# Mutational analysis of a minibinder against a Sphingomonadales isomerase

The target is a peptidyl-prolyl cis-trans isomerase from Sphingomonadales.

Target sequence: MTEITRVPLQPIAKGALGKLWLGVAAAALAAGGLAWATLPKGVDVDVIKAGTGPSPTVADVVQINYKGMLENGKVFDQAERAVFPVEGVIPGFTQALEKMQKGGKYKVEIPAELAYGAQAQRNPQTGAVEIPANSDLVFEIELLDFKSRAEVEAQMRMMQQLQQQMQAQGGGAAKGGMPKGGMPPQPQ

Starting binder sequence: DEYEFFLEKFKKFAKKLKGNYKSIILYNFVKRFARKLENGEPDDRFMRKAYAVMLWMYSQELQ

Structure prediction before any mutation:
Amino acid sequence: MTEITRVPLQPIAKGALGKLWLGVAAAALAAGGLAWATLPKGVDVDVIKAGTGPSPTVADVVQINYKGMLENGKVFDQAERAVFPVEGVIPGFTQALEKMQKGGKYKVEIPAELAYGAQAQRNPQTGAVEIPANSDLVFEIELLDFKSRAEVEAQMRMMQQLQQQMQAQGGGAAKGGMPKGGMPPQPQ
Amino acid sequence: DEYEFFLEKFKKFAKKLKGNYKSIILYNFVKRFARKLENGEPDDRFMRKAYAVMLWMYSQELQ
Repeated sequence: MTEITRVPLQPIAKGALGKLWLGVAAAALAAGGLAWATLPKGVDVDVIKAGTGPSPTVADVVQINYKGMLENGKVFDQAERAVFPVEGVIPGFTQALEKMQKGGKYKVEIPAELAYGAQAQRNPQTGAVEIPANSDLVFEIELLDFKSRAEVEAQMRMMQQLQQQMQAQGGGAAKGGMPKGGMPPQPQ
Repeated sequence: DEYEFFLEKFKKFAKKLKGNYKSIILYNFVKRFARKLENGEPDDRFMRKAYAVMLWMYSQELQ
């Protein structure tokens, strides 16, 4: 009725268990050693203006002012109030952002292997090379704000509810052209 | 289908960014996302981050 006594009663010899653990340890060290040897060089992040509070994580979206330059000082990119995910642009960007605090301003040096590597980046309208192959990049970044994906979605849902409530109070059902209710603002 | 609806909204957003190109970094991010969608192999983490980016950028235009 009960198969309760089918217990692994320590059938493995002590030496066999030790060898198994040694194999696991060796595999972990080999994997760890390979990961270390293959890790990209780190980014260089100099603080221009100190920020405060926690730093962004890979789960976050940031809002930044930035200027991107080649080593010769040529500006290839610049924007204000730009929004990017912390992870998913280039590895050096992720590493730099994770070291920043809200309100801070930083000078960042990103080696090519943490940027675009051997792939030149071209202006999509002109075809001109904006970032040559194997370029180390210099950024000036001001971290304005950051939020998790969940926080962004919650904020937008709250704003949508307020819009719907104000439209309904203003006679929304009687007016044509009203937005369909319940839907958050969508990228246009 | 939610996936198809999101894809169409993303394509409109990508056209707006291309028509007002000012950032190679943002353009490359959007292009990478569009390629993942076209290949039918969306990374759910990547898609959710891209969606959050689009929501935040949209909220900036409302202000």

All structures and outcomes described here are computed by a model rather than measured in the laboratory.

## Lysine 18 to glutamate, serine 23 to aspartate, arginine 48 to lysine

This variant ranks lower than the starting binder, which remains the baseline. It has no reliable modelled placement. Binder Ser23 originally hydrogen-bonds to target Tyr66 and Asp77, so an aspartate there may be repelled by Asp77, although its effect cannot be separated from the other mutations.

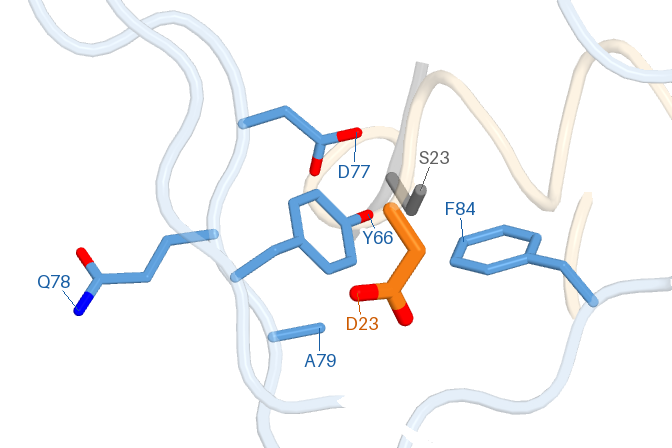
Serine 23 to aspartate near target Tyr66 and Asp77, with the old side chain gray, the new one orange and target residues blue. In every panel, a dashed line is a polar contact in that particular model; the discussion ignores those that don't recur across predictions.

## Lysine 16 to glutamate, isoleucine 25 to methionine, serine 59 to methionine

The variant is predicted to bind more tightly and becomes the baseline. In the binder's second helix, Met25 keeps its backbone hydrogen bond to target Asp77 and trades target Phe76 for Tyr66 and Phe93. In the third, Met59 adds target Gln155 and Met159 to serine's contact with Met156. Both flexible, nonpolar side chains plausibly fill space better, while position 16 makes no lasting contact.

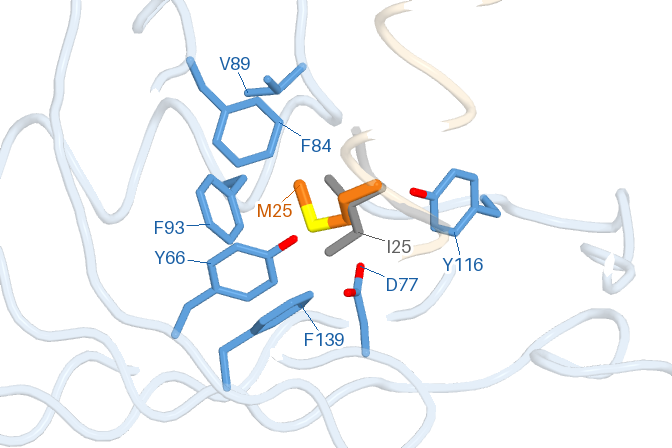
Isoleucine 25 to methionine among target Tyr66, Phe84, Phe93 and Phe139.

## Tyrosine 21 to methionine, serine 23 to alanine, tyrosine 27 to leucine, tryptophan 56 to leucine

The result is a far poorer predicted binder, with no dependable binding mode. Binder Trp56 normally covers a broad target patch including Val61, Val83, Phe146 and Val152, which leucine probably cannot fill. The hydroxyl of binder Ser23 and the tyrosine rings lying against target Pro124 also disappear.

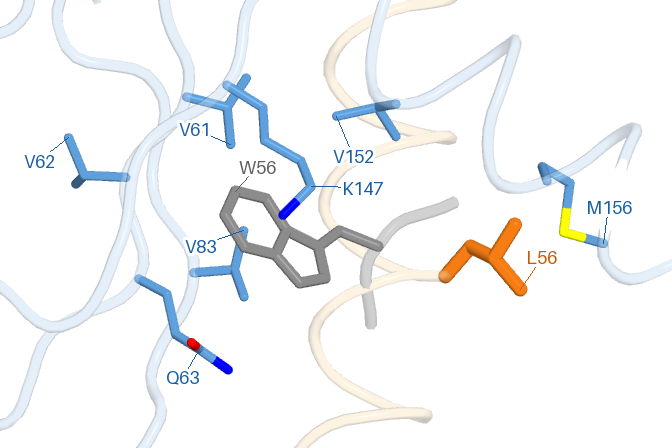
Tryptophan 56 to leucine, overlaid on the baseline pose, near target Val61, Val83 and Val152.

## Methionine 25 to serine, leucine 26 to phenylalanine, alanine 52 to glycine, tyrosine 58 to lysine

These mutations are predicted to be severely damaging, and the binder's position becomes uncertain. Serine probably leaves the target's aromatic cluster unfilled, glycine may weaken the third helix, and lysine replaces a ring against target Met156 with a charged group.

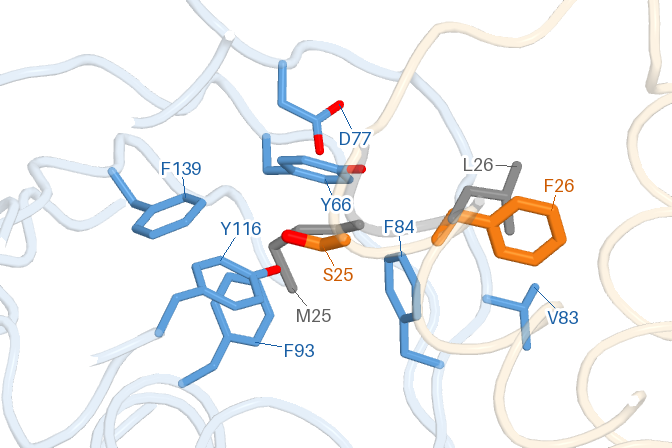
Methionine 25 to serine and leucine 26 to phenylalanine, overlaid on the baseline pose, near target Phe84 and Phe93.

## Lysine 49 to asparagine

This single mutation is predicted to stabilize the complex and is carried forward. Binder Asn49, in the third helix, gives up lysine's salt bridge with target Glu87 but hydrogen-bonds to that residue's backbone and to target Arg149. A short, neutral amide seems to suit a site flanked by both charges, even though binder Arg32 and Arg48 lose contacts.

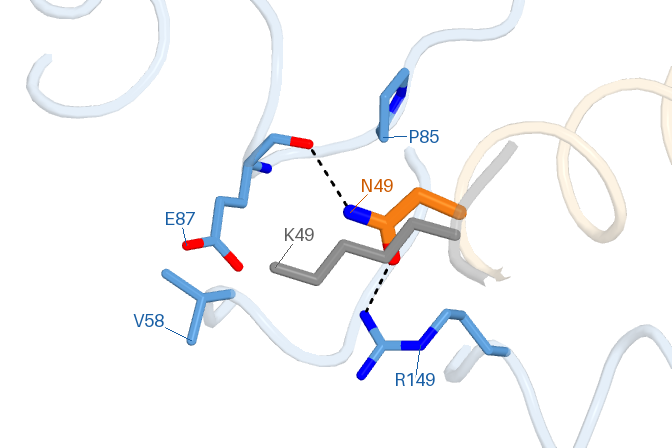
Lysine 49 to asparagine beside target Pro85, Glu87 and Arg149.

## Isoleucine 24 to leucine, methionine 59 to alanine, leucine 62 to alanine

Predicted binding is weaker. Binder Leu24 exchanges target Phe76 and Gln121 for Ile131, while neither alanine reaches the target helix carrying Met159. That lost packing is the likelier cost.

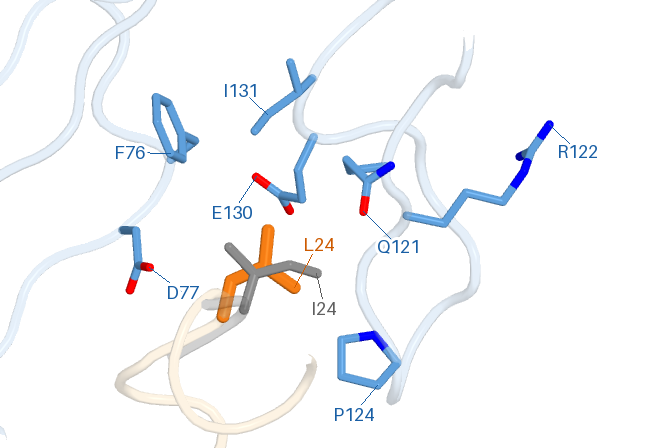
Isoleucine 24 to leucine near target Phe76, Asp77 and Ile131.

## Phenylalanine 5 to asparagine, phenylalanine 29 to tyrosine, phenylalanine 46 to tyrosine, methionine 59 to glutamine

The variant ranks lower. Both new tyrosines meet target Gly88 and binder Asn5 reaches target Pro185, but binder Gln59 only grazes target Met156 and Met159. A polar amide may be a poor substitute for methionine on this greasy surface.

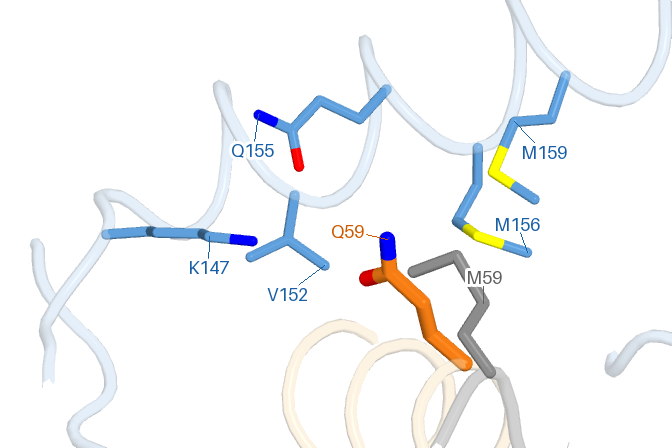
Methionine 59 to glutamine near target Gln155, Met156 and Met159.

## Lysine 18 to glutamate, lysine 22 to methionine, phenylalanine 46 to isoleucine, leucine 62 to phenylalanine

The combination is predicted to destabilize the complex greatly. Binder Phe62 loses leucine's contact with target Met159, and binder Val53 separates from target Val61. The other mutated positions were already peripheral, so the contacts hardly explain a drop this large.

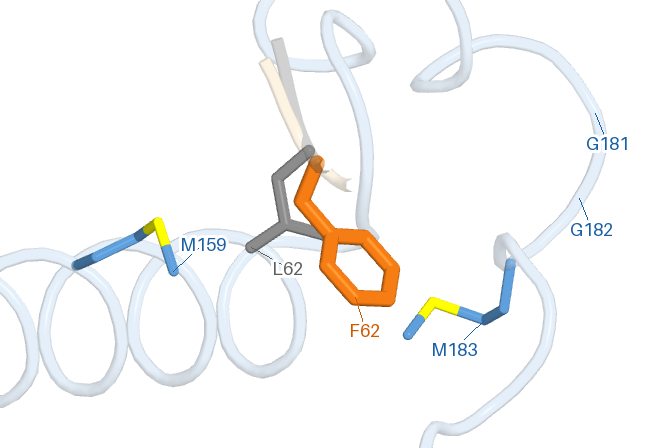
Leucine 62 to phenylalanine near target Met159 and Met183.

## Methionine 59 to tyrosine, glutamine 60 to methionine, glutamine 63 to methionine

This variant is a poorer predicted binder. Binder Tyr59 retains only target Met159, suggesting that a rigid ring fits less well than methionine. Binder Met60 rests against target Arg81 but forfeits hydrogen bonds to its backbone and to target Gln63. The binder's terminal residue stays marginal.

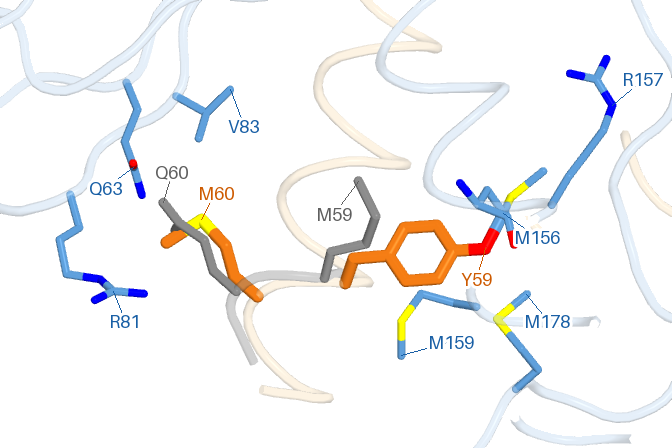
Methionine 59 to tyrosine and glutamine 60 to methionine near target Arg81, Met156 and Met159.

## Phenylalanine 5 to tyrosine, tyrosine 27 to serine, arginine 45 to histidine

Together these are predicted to be damaging. Binder His45 replaces a salt bridge to target Glu87 with a hydrogen bond, probably a weaker attraction. Binder Ser27 still meets target Pro124, but binder Tyr21 loses that loop, and Tyr5 adds little.

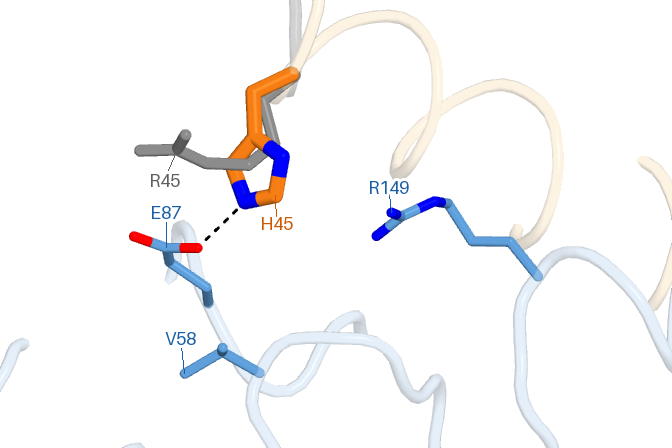
Arginine 45 to histidine near target Glu87 and Arg149.

## Phenylalanine 29 to tryptophan

On its own, this mutation ranks lower. Binder Trp29 lies against target Pro85, as phenylalanine does, but the binder shifts on the target. With its present neighbors, the larger ring may not fit without that displacement.

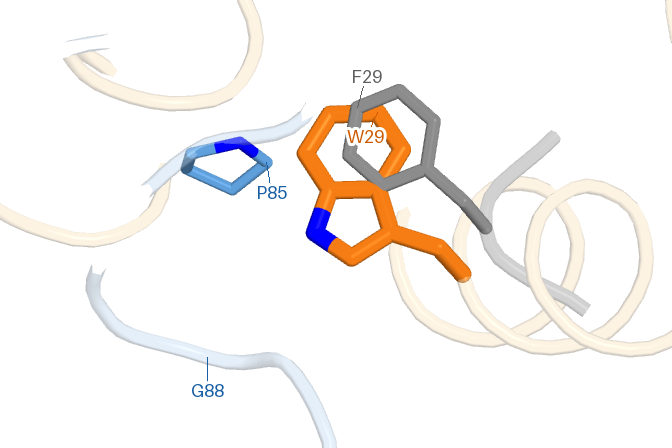
Phenylalanine 29 to tryptophan beside target Pro85 and Gly88.

## Phenylalanine 5 to asparagine, tyrosine 27 to isoleucine, tryptophan 56 to phenylalanine

The variant is predicted to bind far more weakly and cannot be placed with confidence. Phenylalanine may be too small for the patch that binder Trp56 covers. However, both variants lacking Trp56 also lack binder Tyr27, so either loss could be responsible.

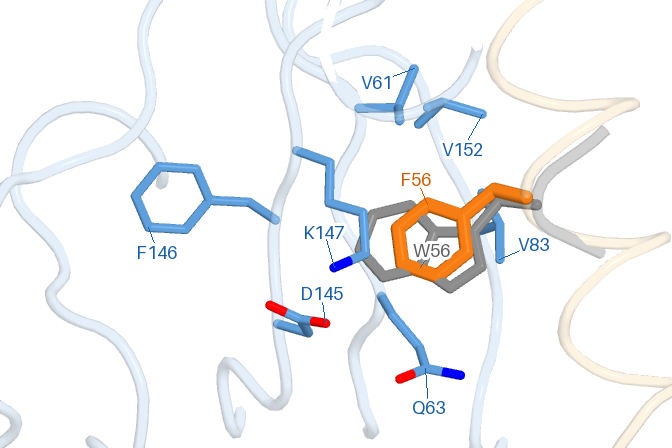
Tryptophan 56 to phenylalanine among target Val61, Val83, Phe146 and Val152.

## Asparagine 28 to phenylalanine, phenylalanine 29 to serine, phenylalanine 46 to methionine

This variant ranks far lower. Binder Phe28 replaces a hydrogen bond to target Gln121 with packing against Gln121 and Arg122. Binder Ser29 loses target Pro85, Met46 makes no lasting contact, and the binder moves. Removing the ring over that proline may unseat the second helix.

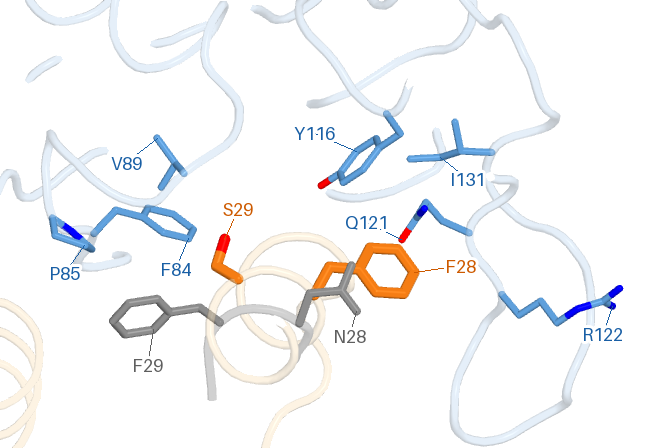
Asparagine 28 to phenylalanine and phenylalanine 29 to serine near target Pro85, Gln121 and Arg122.

## Glutamate 2 to arginine, serine 23 to histidine, leucine 26 to phenylalanine, asparagine 28 to leucine

The set is predicted to be advantageous and becomes the baseline. Binder His23 keeps a hydrogen bond to target Asp77, loses the one to Tyr66, and gains the Gln78 backbone and Ala79. Binder Leu28 packs against target Tyr116 and Gln121, Phe26 stays on target Phe84, and Arg2 reaches target Gln188. These gains apparently outweigh the hydrogen bonds lost by binder Asn49.

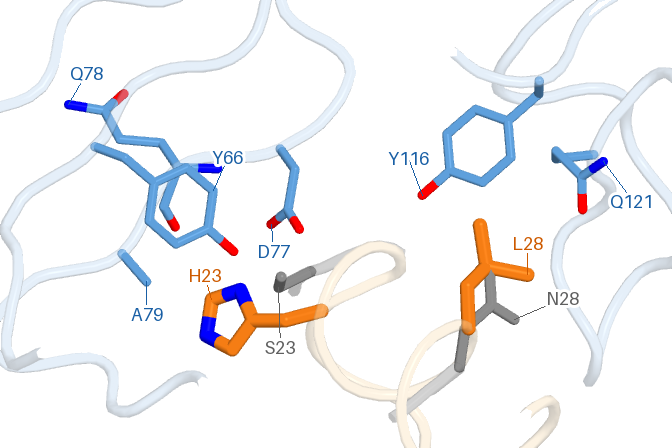
Serine 23 to histidine and asparagine 28 to leucine near target Asp77, Gln78, Tyr116 and Gln121.

## Isoleucine 24 to leucine, phenylalanine 29 to tryptophan, glutamine 60 to methionine

The variant is a better predicted binder and replaces the baseline, although each mutation has appeared in a lower-ranking variant. Binder Trp29 now reaches target Val89 as well as Pro85. Binder Leu24 trades target Phe76 and Gln121 for Ile131, and Met60 exchanges hydrogen bonds for packing on target Arg81. Changed neighbors at binder positions 24, 26 and 28 may now accommodate the tryptophan.

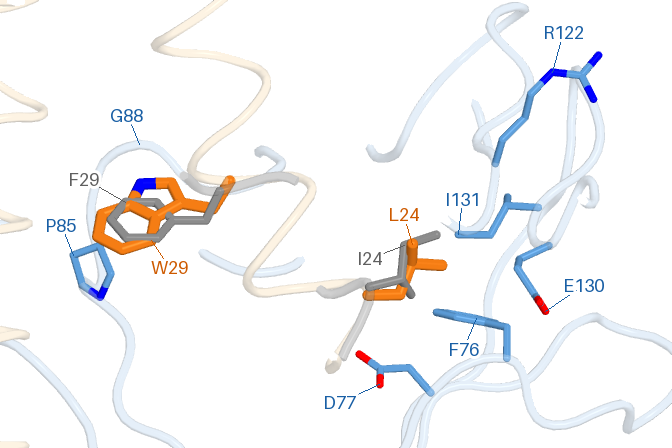
Isoleucine 24 to leucine and phenylalanine 29 to tryptophan near target Asp77, Pro85 and Ile131.

## Asparagine 20 to glutamine, leucine 24 to isoleucine, tyrosine 27 to glutamate, tyrosine 51 to phenylalanine

Predicted binding is much weaker. Binder Phe51 loses tyrosine's contacts with target Glu153 and the proline-rich tail, Ile24 loses target Ile131, and Glu27 sets a charge against nonpolar target Pro124. Any of these could contribute, whereas position 20 stays clear of the target.

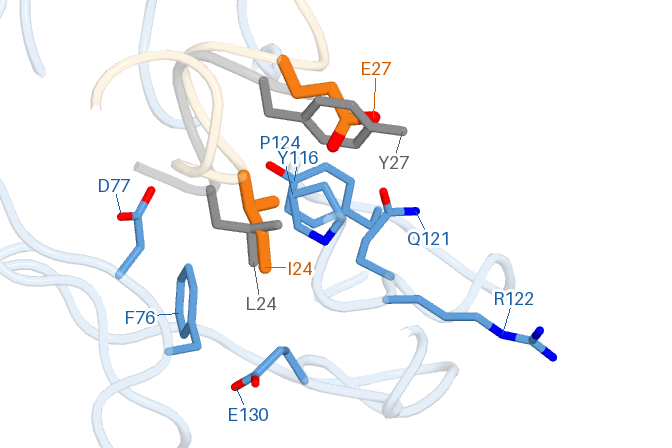
Leucine 24 to isoleucine and tyrosine 27 to glutamate near target Asp77, Pro124 and Glu130.

## Glutamate 16 to glutamine, asparagine 20 to aspartate, arginine 48 to tyrosine, methionine 60 to isoleucine

The variant ranks lower. Binder Tyr48 removes a like charge beside target Arg149 and meets target Pro187. However, binder Gln16 loses the hydrogen bond that glutamate has by now formed with the target Gly181 backbone, and Ile60 only brushes target Arg81. These losses may outweigh the relief, and position 20 again makes no lasting contact.

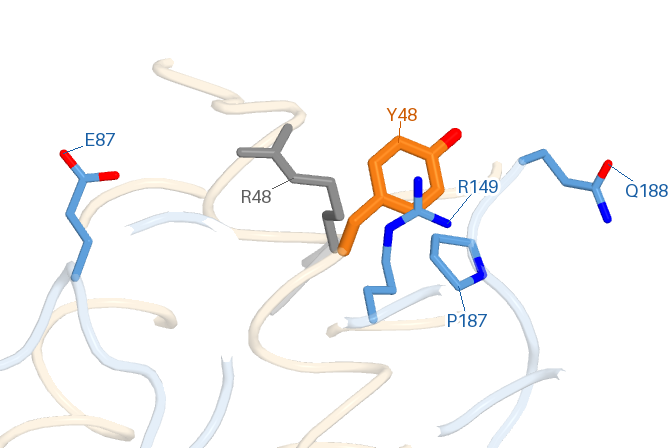
Arginine 48 to tyrosine near target Arg149 and Pro187.

## The final design

The best design is the baseline established by isoleucine 24 to leucine, phenylalanine 29 to tryptophan and glutamine 60 to methionine. It also carries the earlier binder substitutions Arg2, Glu16, His23, Met25, Phe26, Leu28, Asn49 and Met59. It ranks far higher than the start, with a confidently predicted interface in which Asn49 again forms its hydrogen bonds.

Final sequence: DRYEFFLEKFKKFAKELKGNYKHLMFYLWVKRFARKLENGEPDDRFMRNAYAVMLWMYMMELQ

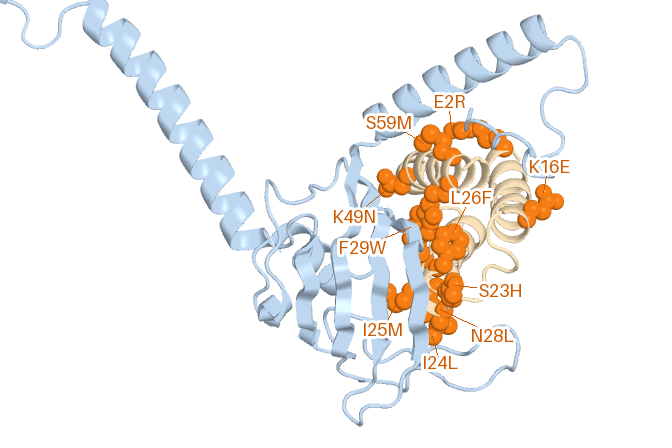
The final complex, with the target pale blue, the binder pale orange and side chains that differ from the start as orange spheres.

## What the target asks of a binder

The predictions favor nonpolar side chains on the binder's second and third helices. Met25 fills the aromatic cluster around target Phe84 and Phe93, Trp56 covers the patch around target Val61 and Val83, and Met59 lies against target Met156 and Met159. Tyrosines at binder positions 27, 51 and 58 meet target prolines, as does an aromatic at 29, where tryptophan is favored only in combination.

The preferred polar contacts join the backbone of binder residues 24 and 25 to target Asp77, binder His23 to the target Gln78 backbone, binder Arg45 to target Glu87, and neutral binder Asn49 to target Glu87 and Arg149.

The predictions disfavor smaller side chains at binder positions 25, 27, 29 and 56, alanine, glutamine or tyrosine at 59, and an acid at 23. Most of these preferences are inferred from combined mutations, and only asparagine at 49 shows a predicted benefit in isolation.